Side-chain swaps in a minibinder against a Halobacteriales CBS domain-containing protein

A mostly helical surface that mixes nonpolar side chains with acids and bases poses a double problem: a binder has to cover the greasy parts without stranding charged groups away from water. The site considered here, on a CBS domain-containing protein from Halobacteriales, was such a surface. All structures and binding outcomes described below were computed, not measured.

Target sequence: MLVKDVMSTDVITVDRDASLRDAVGELLEYEVGSVVVVSDEGNPVGIVTETDALKAGYRSGEPFRETRVMDLAHRPVITTSPSATVQWVARKMADNDIKKVPVMEDLSLVGIVTLTDIVWRLSDIRAEVGELSSAPEEWELD

Starting 68-residue minibinder: SNPDYILNEEYLEKLMAKAKEVQERIKNGESGITEKDKKELLEIAEEAGSKEMVDLAKFIIKFLEEQQ

Backbone model:
Amino acid sequence: MLVKDVMSTDVITVDRDASLRDAVGELLEYEVGSVVVVSDEGNPVGIVTETDALKAGYRSGEPFRETRVMDLAHRPVITTSPSATVQWVARKMADNDIKKVPVMEDLSLVGIVTLTDIVWRLSDIRAEVGELSSAPEEWELD
Amino acid sequence: SNPDYILNEEYLEKLMAKAKEVQERIKNGESGITEKDKKELLEIAEEAGSKEMVDLAKFIIKFLEEQQ
């Protein structure tokens, strides 16, 4: 199974000069657990999670608009490709103690793969029976 | 591929299936990861016979503990 088979293509980003308020706005708007911080050229330069935002606001007591995303973003960003194996990415996650990996193709950010996605998609009964038959659409085959 | 990055696909699938069972229980508010669950995850990884698979199982156990 390849990264492209399990990744999300709806990658939410913020600019590297953005405030934590901007990042939290995206997290709430799109109901995602993290945003990827990108350079002016679209390259991933950091990752900010909901937990990071909660910890920063709790510990500092400062307004979100006064914290820059790059002050708390996780760096460096480890990336993968759509053609990488899920086995390889899972090992990278364990080795680096990370749960989210941006997916790059030809210098473009094309997706994000998470440990939760791997857990659910490798064991997904729908993927195992994708030749079906089936029921209308509670399931989609890759 | 190099020896440190080889994960056996069959055992990886087994490991993730067990992890999903635990995560579903946590998500449903039923129970957290138990000592029995940890033992089962480690046994799957030990049957695969690689340090890499055991390290991954420990990482998954930590991930599941953080969810409860």

Each variant carried one swap and was compared with the baseline, the best design up to that point.

The swap D4W changed a binder loop residue that had no steady contact with the target. The predicted consequence was impaired binding. The variant could not be placed reliably on the target, and no lost contact explained the result.

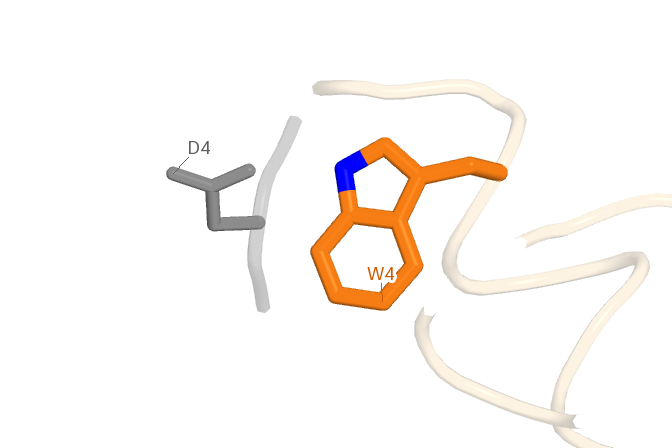
D4W laid onto the earlier design's pose, with the old side chain gray and the new one orange; target residues, blue in other close-ups, are too distant to be drawn. Each close-up shows one of several predicted models, with close polar atoms joined by dashes; the discussion ignores those that don't recur across predictions.

F59R replaced a phenylalanine in binder helix 3 that rested against target M93, A94, D97 and L115. Calculations indicated that it strongly disfavored complex formation. No dependable bound arrangement emerged, probably because a charged group was a poor substitute for an aromatic ring on this largely nonpolar patch.

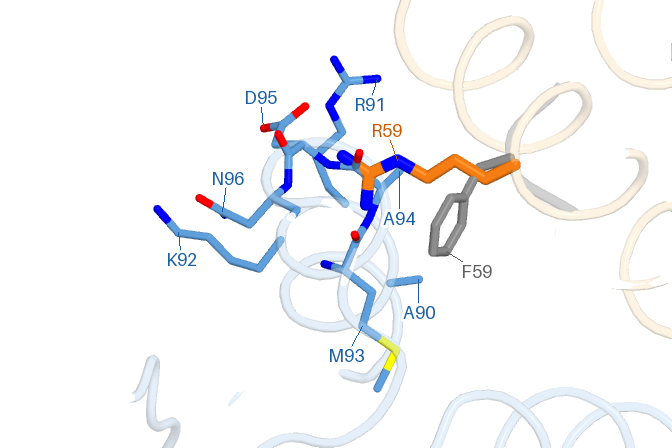
F59R laid onto the earlier design's pose, with target residues A90 through N96.

F59V put a small, branched hydrocarbon in place of the same ring, beside target M93 and L115. It was predicted to be severely destabilizing for binding, and its placement was uncertain. Nonpolar character alone seemed insufficient, since valine lacks the reach and broad face of phenylalanine.

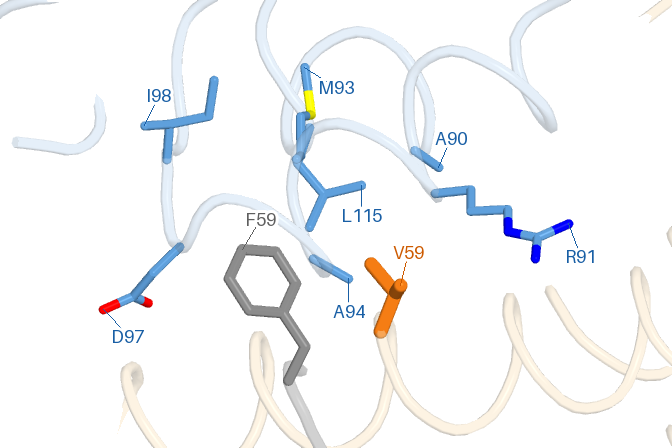
F59V, with target residues including M93, A94, D97 and L115.

D55K reversed the charge of a residue in binder helix 3 that formed a salt bridge with target R91. The variant was expected to bind more tightly than the baseline and was carried forward. The lysine paired with target D95 instead. Either that pairing or the removal of an acid from the vicinity of D95 could have explained the gain.

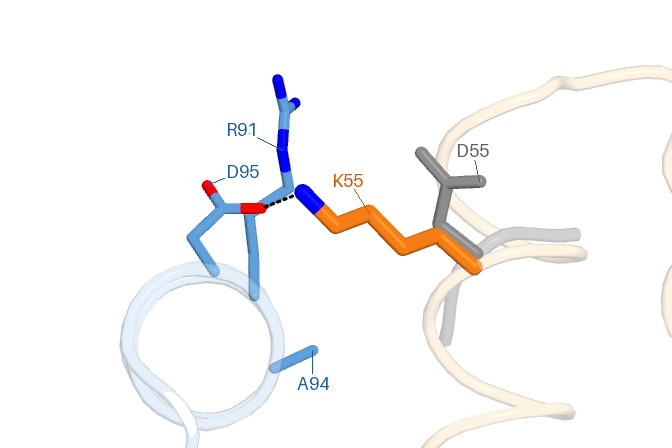
D55K, with target R91, A94 and D95.

On the D55K baseline, E9Q neutralized a glutamate in binder helix 1 that only grazed target Q87. No net effect on binding was predicted, and the swap was not kept. Glutamine made the same marginal contact, suggesting that the charge here mattered little.

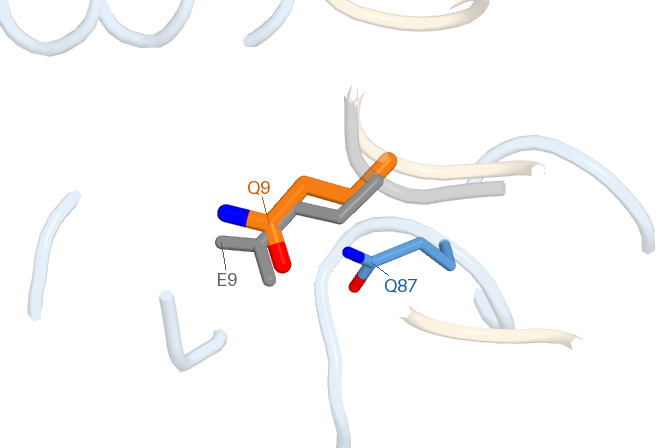
E9Q, with target Q87.

L56P replaced a leucine in binder helix 3 that lay against target A90. In the calculations, it weighed heavily against complex formation, and no reliable binding mode remained. Proline lacks a backbone amide hydrogen, so it probably disturbed the helix as well as removing the leucine's fit.

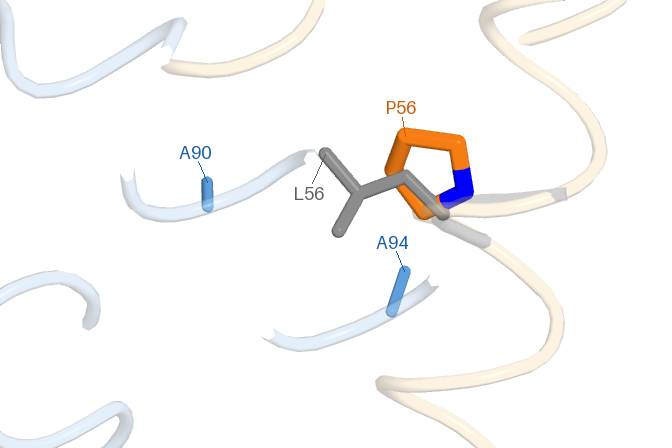
L56P laid onto the earlier design's pose, with target A90 and A94.

K20E altered a lysine in binder helix 1 that leaned on target W120 and formed a salt bridge with D124. The computed verdict was a large destabilization of binding. The new contacts could not be assigned with confidence, but an acid facing target D124 would plausibly have turned attraction into repulsion.

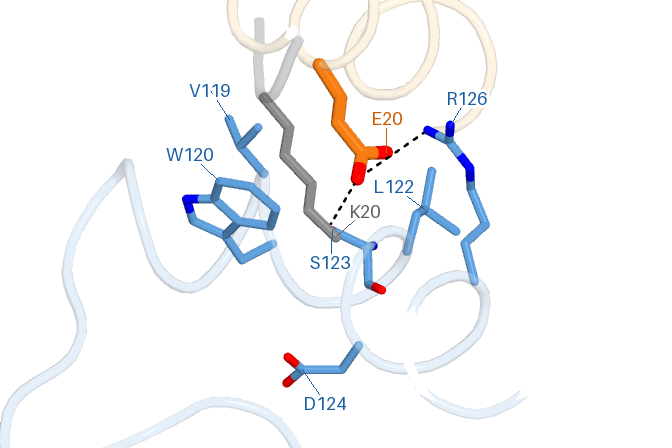
K20E, with target residues including W120, S123 and D124.

L56Y exchanged the binder leucine at target A90 for a larger, aromatic residue. This variant was expected to bind far less tightly than the baseline, and it had no convincing position on the target. Together with the proline result, this suggested a snug space suited to a helix-compatible aliphatic side chain.

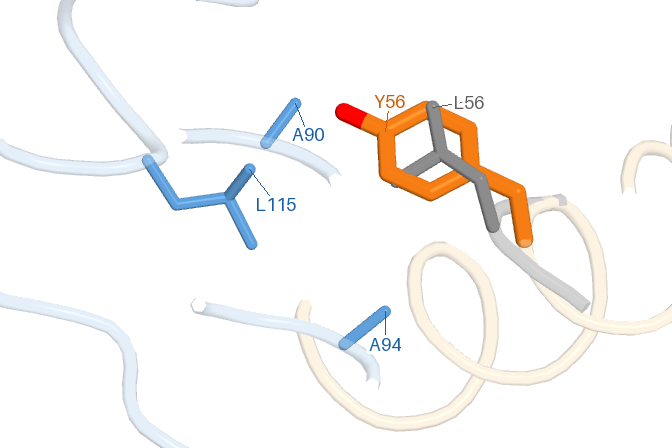
L56Y, with target A90, A94 and L115.

E13D shortened a glutamate in binder helix 1 that contacted target L122 and formed a salt bridge with R126. What followed was a severe predicted impairment of binding, with no well-defined complex. Because the charge was preserved, the likelier causes were aspartate's shorter reach and its weaker tendency to form helices.

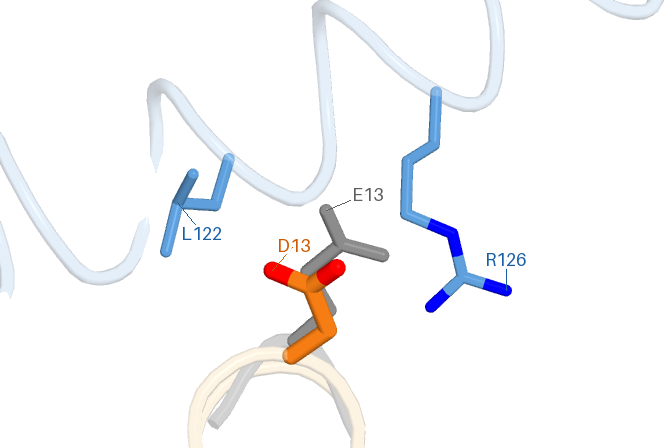
E13D, with target L122 and R126.

E66L removed an acid in binder helix 3 that was paired with target K99. Calculations indicated that complex formation became much less favorable. The bound geometry was unresolved, but leucine cannot form a salt bridge, and the loss of that pairing was a reasonable explanation.

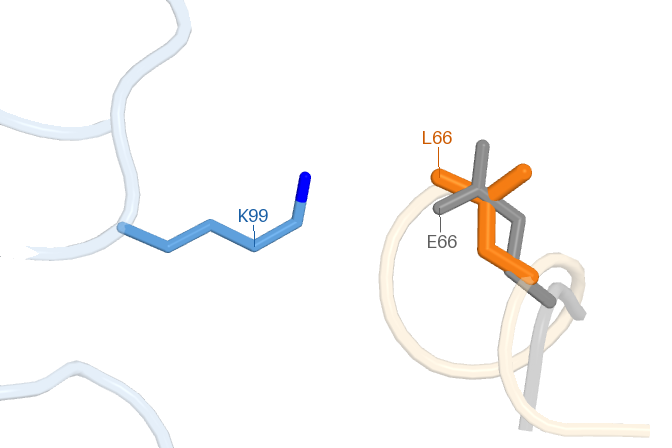
E66L, with target K99.

E24R reversed the charge of a residue in binder helix 1 that sat against target W120. The prediction classed it as destabilizing for binding. Arginine still met W120, so the contacts did not explain the decline.

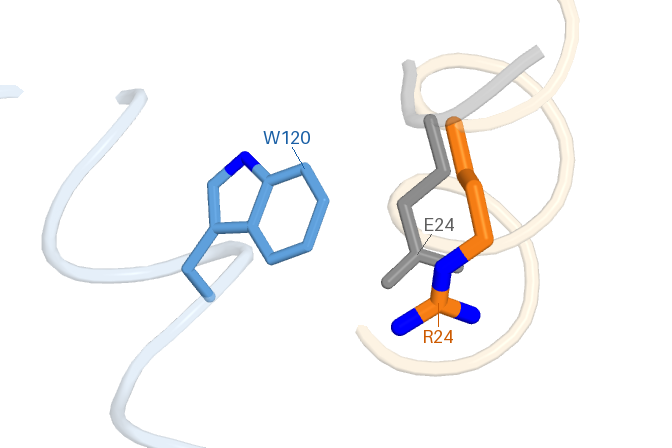
E24R, with target W120.

D4N changed the binder's loop aspartate, which in this baseline brushed target Q87. The variant was expected to bind about as well as the baseline and was not adopted. Asparagine made only a glancing contact with target R91. The position apparently did not need a charge, and tolerated a small polar residue better than bulky tryptophan.

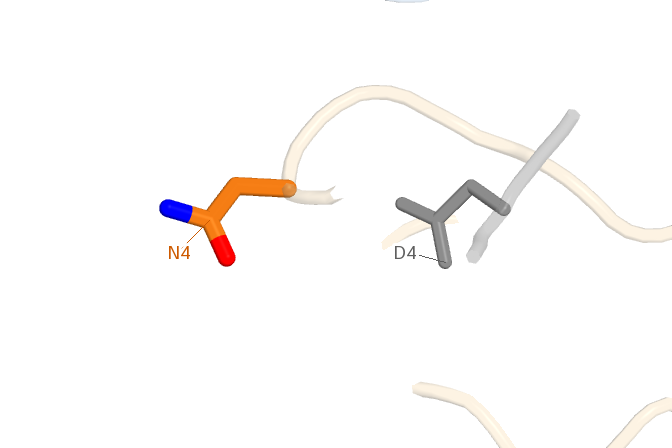
D4N, with the old binder laid onto the new pose and no target residue near enough to be drawn.

E13M placed a flexible, nonpolar side chain where the binder's glutamate met target L122 and R126. Enhanced binding was predicted, and the swap joined D55K in the baseline. Methionine gave up the salt bridge but lay against both L122 and R126. Read alongside E13D, this implied that reach and nonpolar contact counted for more here than negative charge.

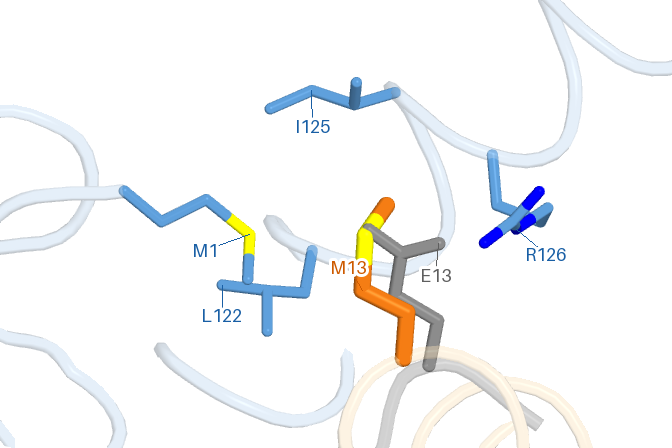
E13M, with target M1, L122, I125 and R126.

Q23L replaced a glutamine in binder helix 1 that both touched target W120 and hydrogen-bonded to it. Calculations indicated that the swap favored complex formation, and it too was carried forward. Leucine stayed against W120 without the hydrogen bond. Elsewhere, binder K20 gained a hydrogen bond to the backbone of W120, while binder K27 lost its contact with that residue. A hydrocarbon against the indole ring probably helped, although the neighboring adjustments may also have contributed.

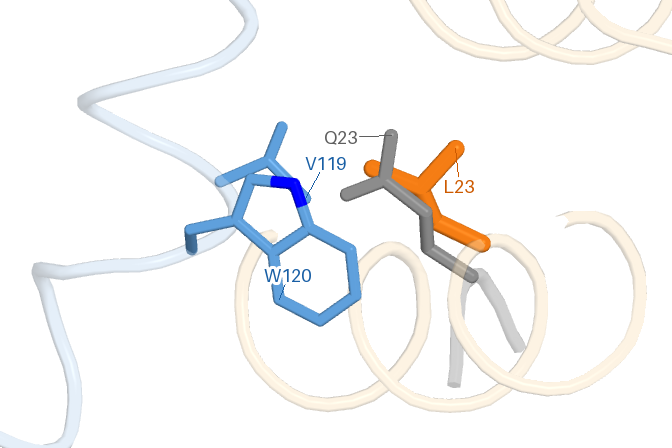
Q23L, with target V119 and W120.

K55N substituted a neutral amide for the binder lysine paired with target D95. The computed verdict was neutral for binding, and the baseline kept its lysine. Asparagine only skimmed target A94 and D95. The salt bridge thus appeared dispensable, and the earlier gain from D55K probably owed more to removing the aspartate.

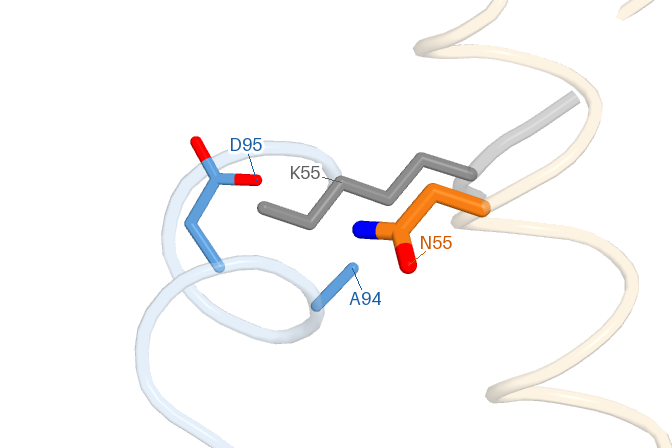
K55N, with target A94 and D95.

F59P introduced proline where the binder's ring covered target M93, A94, D97 and L115. The variant was expected to bind much more weakly than the baseline, and no trustworthy complex was obtained. As with arginine and valine, loss of the ring was the likely cause, perhaps compounded here by distortion of helix 3.

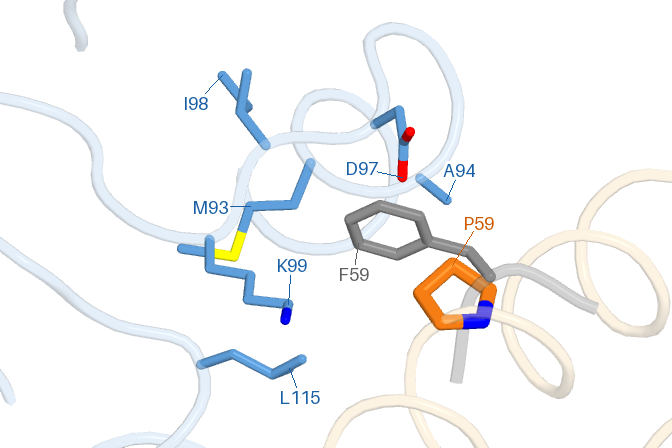
F59P, with target residues including M93, A94, D97 and L115.

The best design overall combined E13M, Q23L and D55K. It ranked far above the starting design in predicted binding, and its interface was modelled with confidence.

Its sequence: SNPDYILNEEYLMKLMAKAKEVLERIKNGESGITEKDKKELLEIAEEAGSKEMVKLAKFIIKFLEEQQ

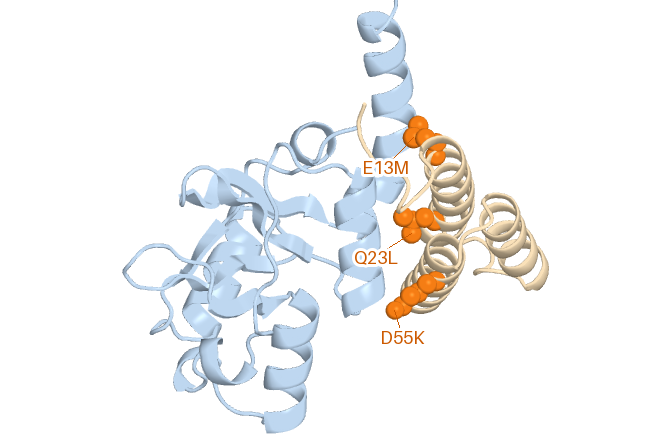
The whole final complex, with the target pale blue, the binder pale orange and the side chains that differ from the start as orange spheres.

Taken together, the predictions favored a binder that laid two helices against this target, with nonpolar contacts supported by selected charge pairs. On binder helix 1, they preferred a long nonpolar side chain at position 13, where methionine met target M1, L122 and R126, and leucine at position 23 against target W120. They also favored lysine at position 20, which contacted target V119 and W120, hydrogen-bonded to S123 and paired with D124. On helix 3, they favored leucine at position 56 against target A90, phenylalanine at 59 over the M93 and L115 patch, and glutamate at 66 opposite K99. Position 55, near target D95, accepted either lysine or asparagine. Binder L7, L12, M16, A19 and F63 supplied further nonpolar contact, and K62 paired with target D97, but these positions were not varied.

The predictions argued against acids at binder positions 20 and 55, a short acid at 13, arginine at 24 and tryptophan at 4. They also strongly disfavored proline or tyrosine at 56, leucine in place of the acid at 66, and every tested replacement of the phenylalanine at 59.